Designing a minibinder against a Mesotoga effector binding domain

How can a small protein grip a surface that mixes greasy side chains, charged groups and the bare edge of a beta strand? It must cover the nonpolar parts while repaying the polar ones for the water they lose. The target here is a bacterial transcription activator effector binding domain-containing protein from an unclassified Mesotoga.

Target: MTKMVTLTELKNHLAIQDDKHDLRLNALLRGAIAFVKSYCGRQFTYGTYTEQVEFVNGVGFINESPIDEVVSVVDSMDNTYTVWYTTNLCMIKLETKTNDILTVAYKGGYNTIPEDLKLGVMQYCEYMWNKPMGVHGTGEAELRTYYEDFDTSVIDLYKVVRT

Starting binder: NSSDEEKKESERVLAIIEKLIIRLRRVKRRHGDEIVIVIRKRPPGDSDDDDDDDDKKKKEKKITAKEAFKETIRDLQ

Modelled complex:
């Protein structure tokens, strides 16, 4: 399983050279990775994915990138479809101009996580690492405000496009 | 009532165009204007499939963002 960011990478980012904080840093790292995946609506790492894709005149988009291989495109009746695709645009074109929601199985995602995405994960870890301990003990409203001031501009570039 | 169906179809096409524009901007940011990789997958049973190693070796074609946009707009019409 390719890990998006390693503890060593995080420690280098934070300029931490000892092992005194490894348990806390690993917990923060796991939480940051989960947050980024949930926020973006993506898994990012190379693997096999299945999505329901709305095709309009035979054009549809998948969420993970890049595409390595489209395994199948099928409808609810198990009819299969012939496709063209782009690797980095993550666009799938059907040979016929079909308007339907089809099940797309494909292999894709990053074998090497982009450095700006890694930075986004580590910036979230740094944000959490540097939080004052006494600020969030008073209520849910303060906790939401405390987390809501994190700048998501880096990871927004990876967020699934919704229309 | 036929006007309502035409509007719904136009809205779906516009949504795809919006997704395309955003995706092209993201590709351009990472790979520049002259790199959009296009891979074709043929169905089993075509005569070309029997003597072709395409599944092992990616067939990559580089086109500009402008060309990818124009081709997709044509497909949506």

The binder meets the target with two helices, a strand and the loop following that strand. All structures and binding outcomes here are computed, not measured. Replacements are always in the binder, and each mutant is made from, and compared with, the best design so far.

1. Problem: Is R12→V + I37→L predicted to be a tighter or a looser binder? Solution: Far looser, so it is dropped. In the first helix, V12 still meets target V56, and on the strand, L37 keeps its backbone bond to target T87. Farther off, binder R30 loses its links to target D116 and Y158. That may matter, but neither replacement can be singled out.

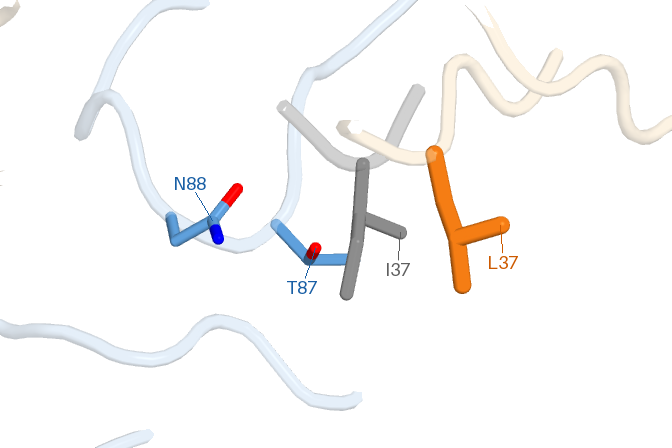
I37→L near target T87 and N88, with the old side chain gray, the new one orange and target residues blue. Only one of the repeated predictions is pictured each time, with dashes for its possible hydrogen bonds; a bond that most other predictions lack is treated as absent in the text.

2. Problem: Does V36→I + P43→A show enhanced affinity in the model? Solution: Yes, and it becomes the best design so far. Strand position 36 grazes target N88 instead of L89, while loop residue A43 rests on target T82 as proline did. Binder P44 gains contact with target T80, so the loop may settle better, though such small changes explain little.

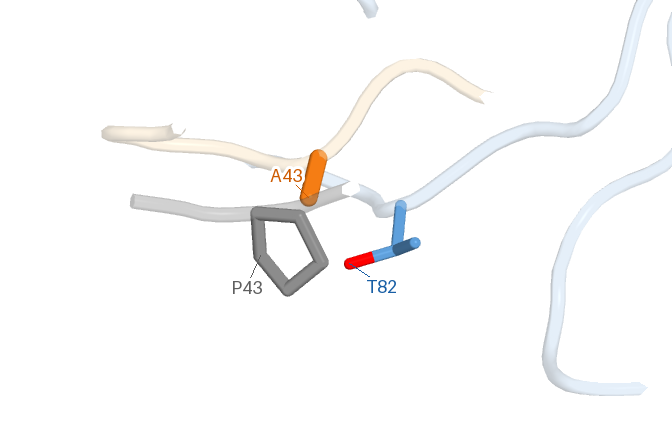
P43→A beside target T82.

3. Problem: Could L20→G + P44→R weaken the predicted interaction? Solution: Yes, greatly, and it is discarded. The model finds no reliable placement for the mutant. Previously, helix residue L20 lay against target F61, and loop residue P44 against target T80, Y81 and T82. Glycine removes a nonpolar side chain and destabilizes helices, while losing proline frees the loop; either could be responsible.

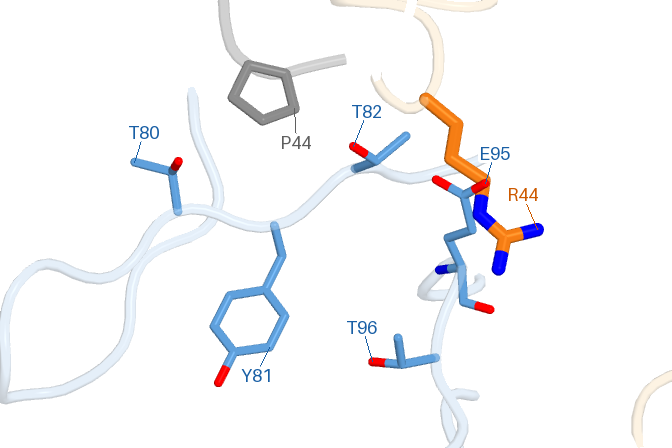
P44→R, laid onto the earlier design's pose, near target T80, Y81, T82 and E95.

4. Problem: Is R12→L + A43→G expected to bind worse? Solution: Yes, far worse, and it is set aside. Its position on the target is also uncertain. Binder R12 had formed a salt bridge with target E54 and touched V56, while A43 met target T82. Leucine carries no charge and glycine makes a loop floppier, but their effects cannot be separated.

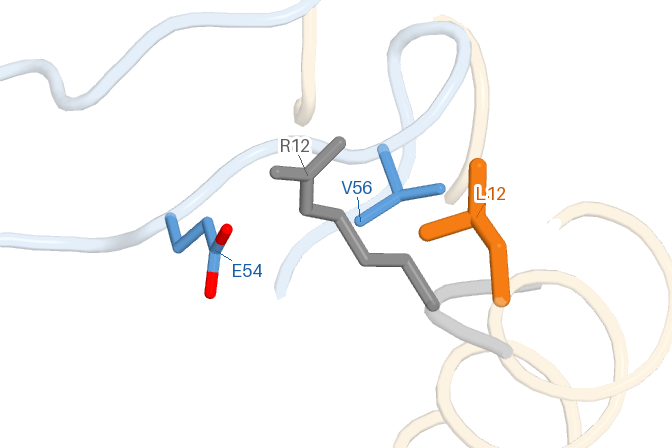
R12→L, laid onto the earlier design's pose, near target E54 and V56.

5. Problem: Does the model make R12→Q + I16→R + E18→D a tighter or a looser binder? Solution: Much looser, so none is kept. Q12 and D18 make no lasting contact. R16 takes over the salt bridge to target E54 but gives up isoleucine's contacts with target V59 and F61. The first helix appears to slip, perhaps because a charge suits this nonpolar patch poorly.

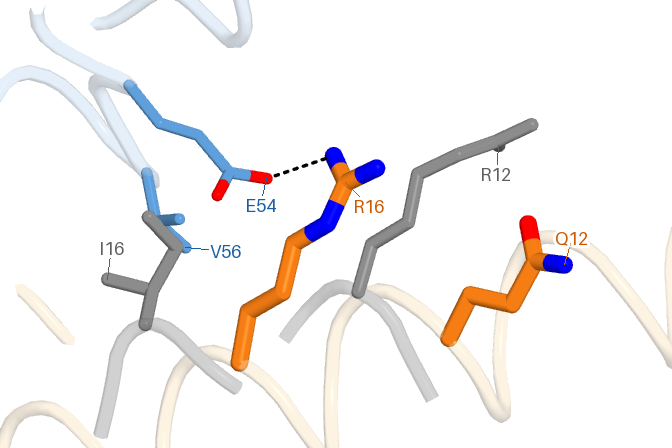
I16→R and R12→Q near target E54 and V56, with the old binder laid onto the new pose.

6. Problem: Is affinity predicted to rise with R23→L + V38→M + I39→K? Solution: Yes, and all three carry forward. L23 gives up arginine's hydrogen bonds to the target backbone at I62 and C90, but keeps F61 and L89 and adds V161, a nonpolar setting that plausibly suits leucine. The strand seems to shift register: position 38 trades a backbone bond with target T87 for side-chain contact with W84 and T86, while K39 leaves target W84 to pair with the backbone of Y85. The credit belongs to the set.

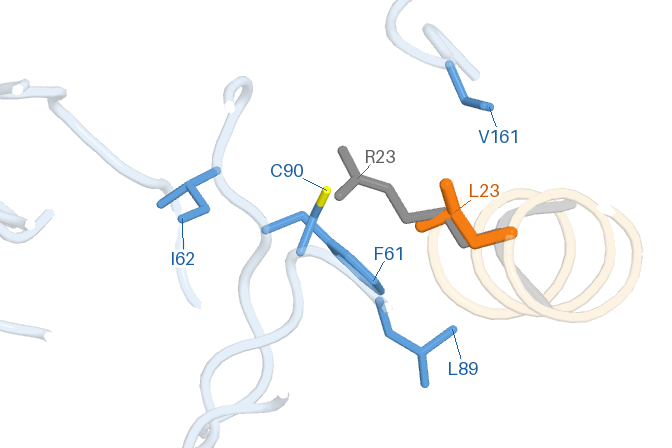
R23→L among target F61, I62, L89, C90 and V161.

7. Problem: Could A68→V + D75→N weaken the interaction? Solution: Unlikely; predicted binding stays similar, and neither is adopted. In the second helix, V68 only skims target L89, M91 and K93. N75 loses aspartate's salt bridge to target K93 and its backbone bond to K97, which suggests that these links contribute little.

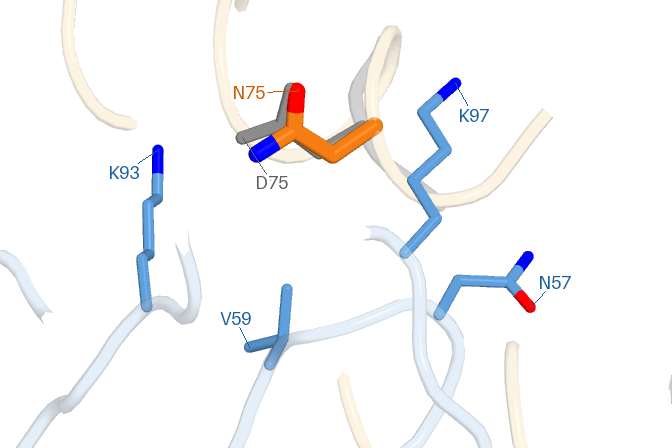
D75→N near target N57, V59, K93 and K97.

8. Problem: Is E18→M + K41→A expected to bind worse? Solution: No, about equally, so the best design so far stands. M18 touches target T163 as glutamate did. On the strand, A41 preserves the backbone bond to target V83 and the contacts with V70 and Y85. Lysine's length and charge seem dispensable here.

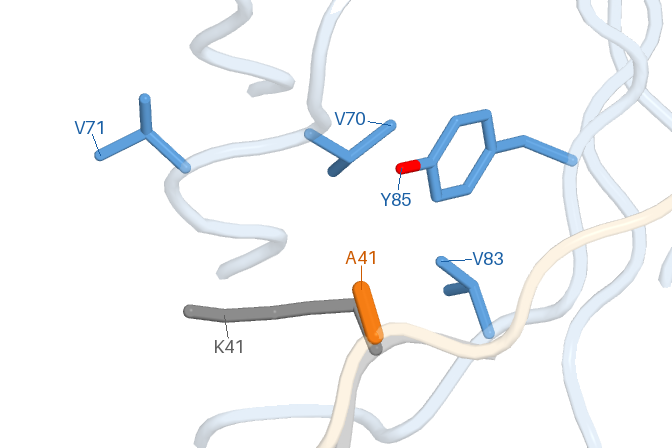
K41→A near target V70, V71, V83 and Y85.

9. Problem: Is I16→M + K19→L a tighter or a looser binder in the model? Solution: Looser, and it is not retained. M16 adds target V59 to its contacts with V56 and F61. L19 stays against target F61 and V161 but cannot donate lysine's hydrogen bond to the V161 backbone, and binder A15 and E18 lose their links to target T163. A weaker hold on the target's tail is a plausible cause.

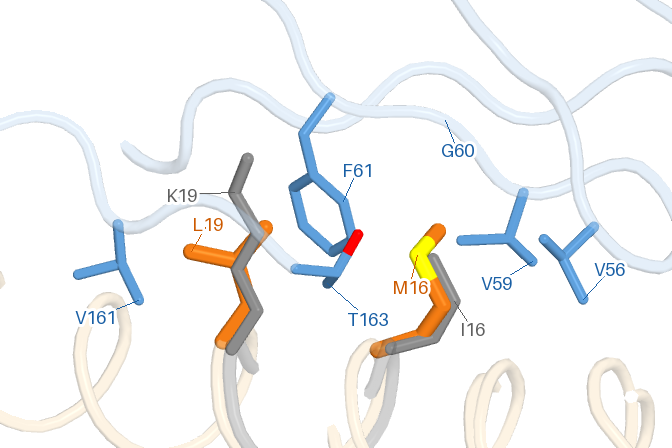
I16→M and K19→L near target V56, V59, F61, V161 and T163.

10. Problem: Does I22→G + M38→F show enhanced predicted affinity? Solution: No, diminished, so both are dropped. F38 extends beyond target W84 and T86 to M91 and K93. G22, however, loses isoleucine's contact with target V161, and binder R26 no longer lies against target L157. Glycine within the helix may cost more than the ring gains, although the ring could itself be at fault.

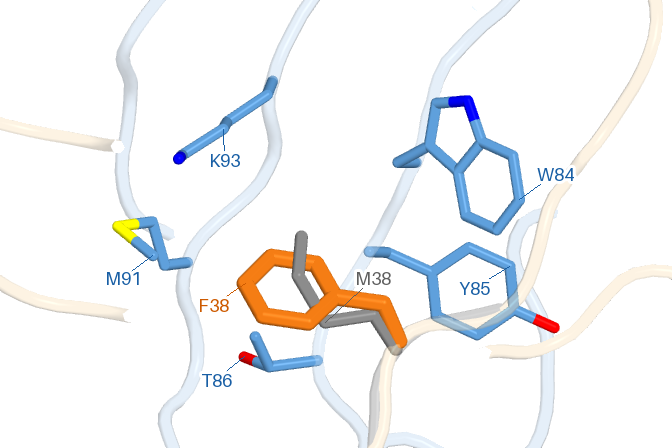
M38→F near target W84, T86, M91 and K93.

11. Problem: Could A15→K + R42→L weaken the interaction? Solution: Unlikely; computed binding is much the same, and the mutant is left aside. K15 bonds to target T163 through its backbone, as alanine did, and loop position 42 still only brushes target T82. The salt bridge from binder R12 to target E54 disappears without evident cost.

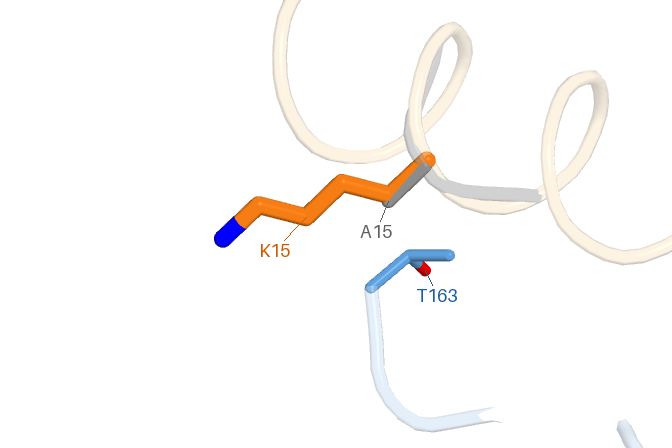
A15→K beside target T163.

12. Problem: Is I16→M + E18→R predicted to bind worse? Solution: No, about equally, and nothing carries forward. M16 again reaches target V59, and R18 keeps the contact with target T163 despite the reversed charge. Since methionine is tolerated here, K19→L becomes the likelier cause of the decline in mutant 9.

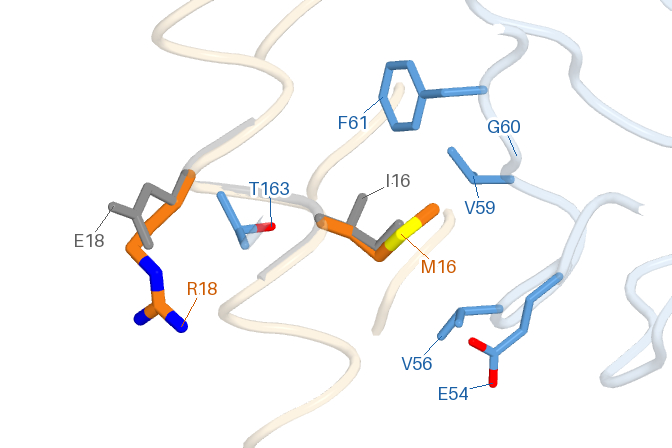
I16→M and E18→R near target V56, V59, F61 and T163.

13. Problem: Is I16→M + I37→T expected to be a tighter or a looser binder? Solution: Tighter, and it becomes the best design so far. M16 spans target V56, V59 and F61, while T37 keeps the strand pairing with target T87 and adds further hydrogen bonding to it. Binder E9 also bonds to target N99. Methionine brought no gain in mutants 9 and 12, so threonine, which favors strands, may make the difference, alone or in combination.

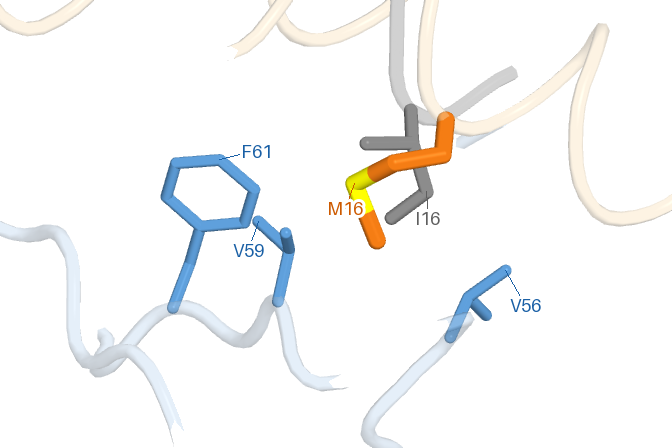
I16→M against target V56, V59 and F61.

14. Problem: Does R26→Q + K41→F show enhanced affinity in the model? Solution: No, it is sharply diminished, and the mutant is dropped. Q26 keeps hydrogen bonds to the target backbone at D156 and K159 but loses the one at L157, and binder R30 loses its salt bridge to target D116. F41 spreads across target V70 to V73, V83 and Y85. Arginine may cap the target helix ending here better than neutral glutamine does, but the ring may also contribute.

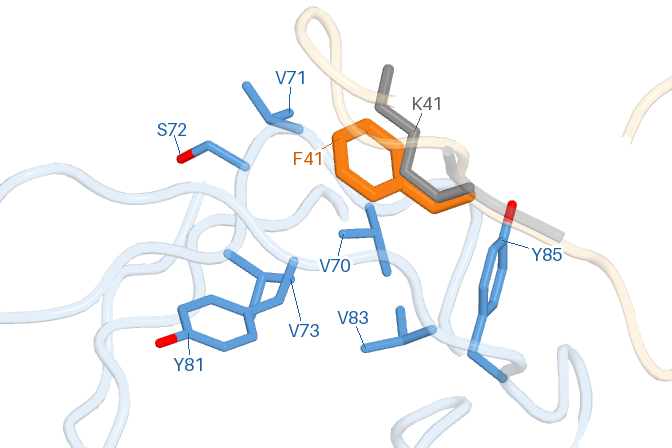
R26→Q's partner replacement, K41→F, near target V70, V71, S72, V73, V83 and Y85.

15. Problem: Could R29→K + K41→F weaken the predicted interaction? Solution: Yes, it likely does, and neither is kept. Helix position 29 just grazes target L157 with either side chain. F41 makes the same broad contacts as in mutant 14, while binder H31 loses touch with target L89. With so mild a change at 29, suspicion falls on the ring, whose bulk may disturb the fit.

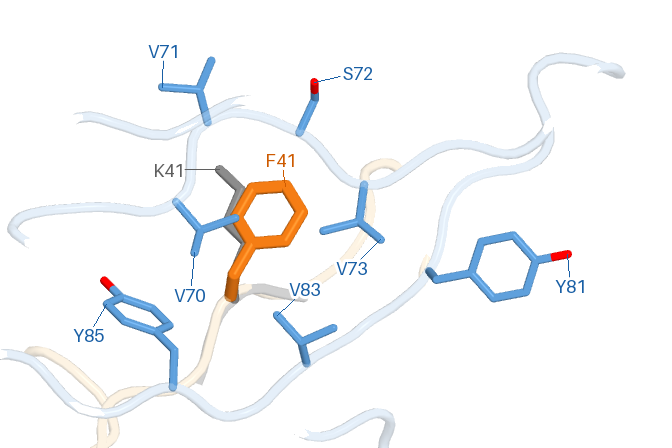
K41→F near target V70, V71, S72, V73, V83 and Y85.

16. Problem: Is R30→L + K41→F expected to bind worse? Solution: Yes, worse, and it is not adopted. L30 gives up arginine's salt bridge to target D116 and hydrogen bond to Y158, leaving only glancing contact with L157 and Y158. F41 sits as before. Because every mutant carrying that ring declines, the cost of losing R30 remains uncertain.

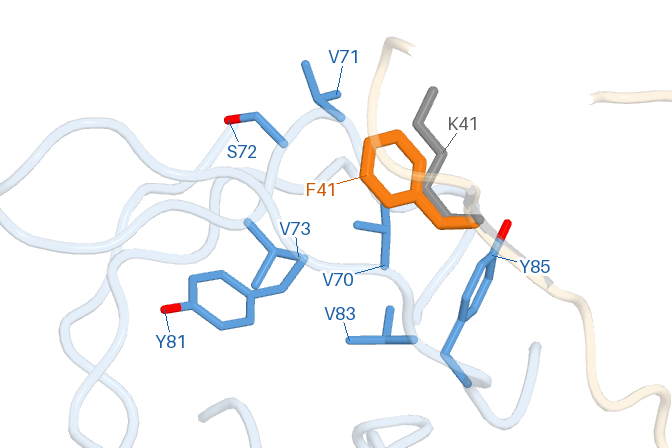
K41→F beside target V70 to V73, Y81, V83 and Y85.

The best design overall is mutant 13, which carries I16→M + R23→L + V36→I + I37→T + V38→M + I39→K + P43→A. It is predicted to bind far better than the start, with a confidently modelled interface.

Final binder: NSSDEEKKESERVLAMIEKLIILLRRVKRRHGDEIITMKRKRAPGDSDDDDDDDDKKKKEKKITAKEAFKETIRDLQ

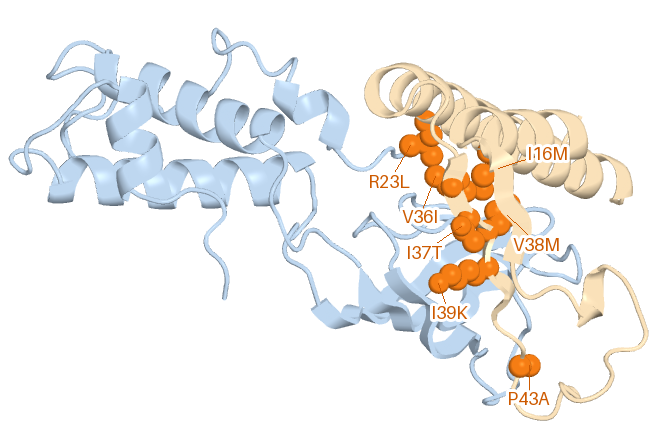
The final complex, with the target pale blue, the binder pale orange and side chains that differ from the start as orange spheres.

What does this target want? The predictions favor nonpolar side chains at binder positions 16, 20, 22 and 23, covering target V56, V59, F61 and V161. They favor keeping binder K19 and R26 as hydrogen-bond donors to the target backbone, and probably R30 opposite target D116 and Y158. Along the strand, binder positions 37, 39 and 41 pair with the backbone of target T87, Y85 and V83. The favored combination is T37, M38 and K39, with lysine or alanine at 41. Binder positions 15, 18, 42, 68 and 75 appear more forgiving.

The predictions argue against glycine at binder positions 20, 22 or 43, arginine at 16 and phenylalanine at 41, despite the ring's extra contacts. Binder R12 is also best kept, since every mutant replacing it fares far worse in the model, even though its salt bridge seems optional. All these replacements come with others, so each preference remains an inference.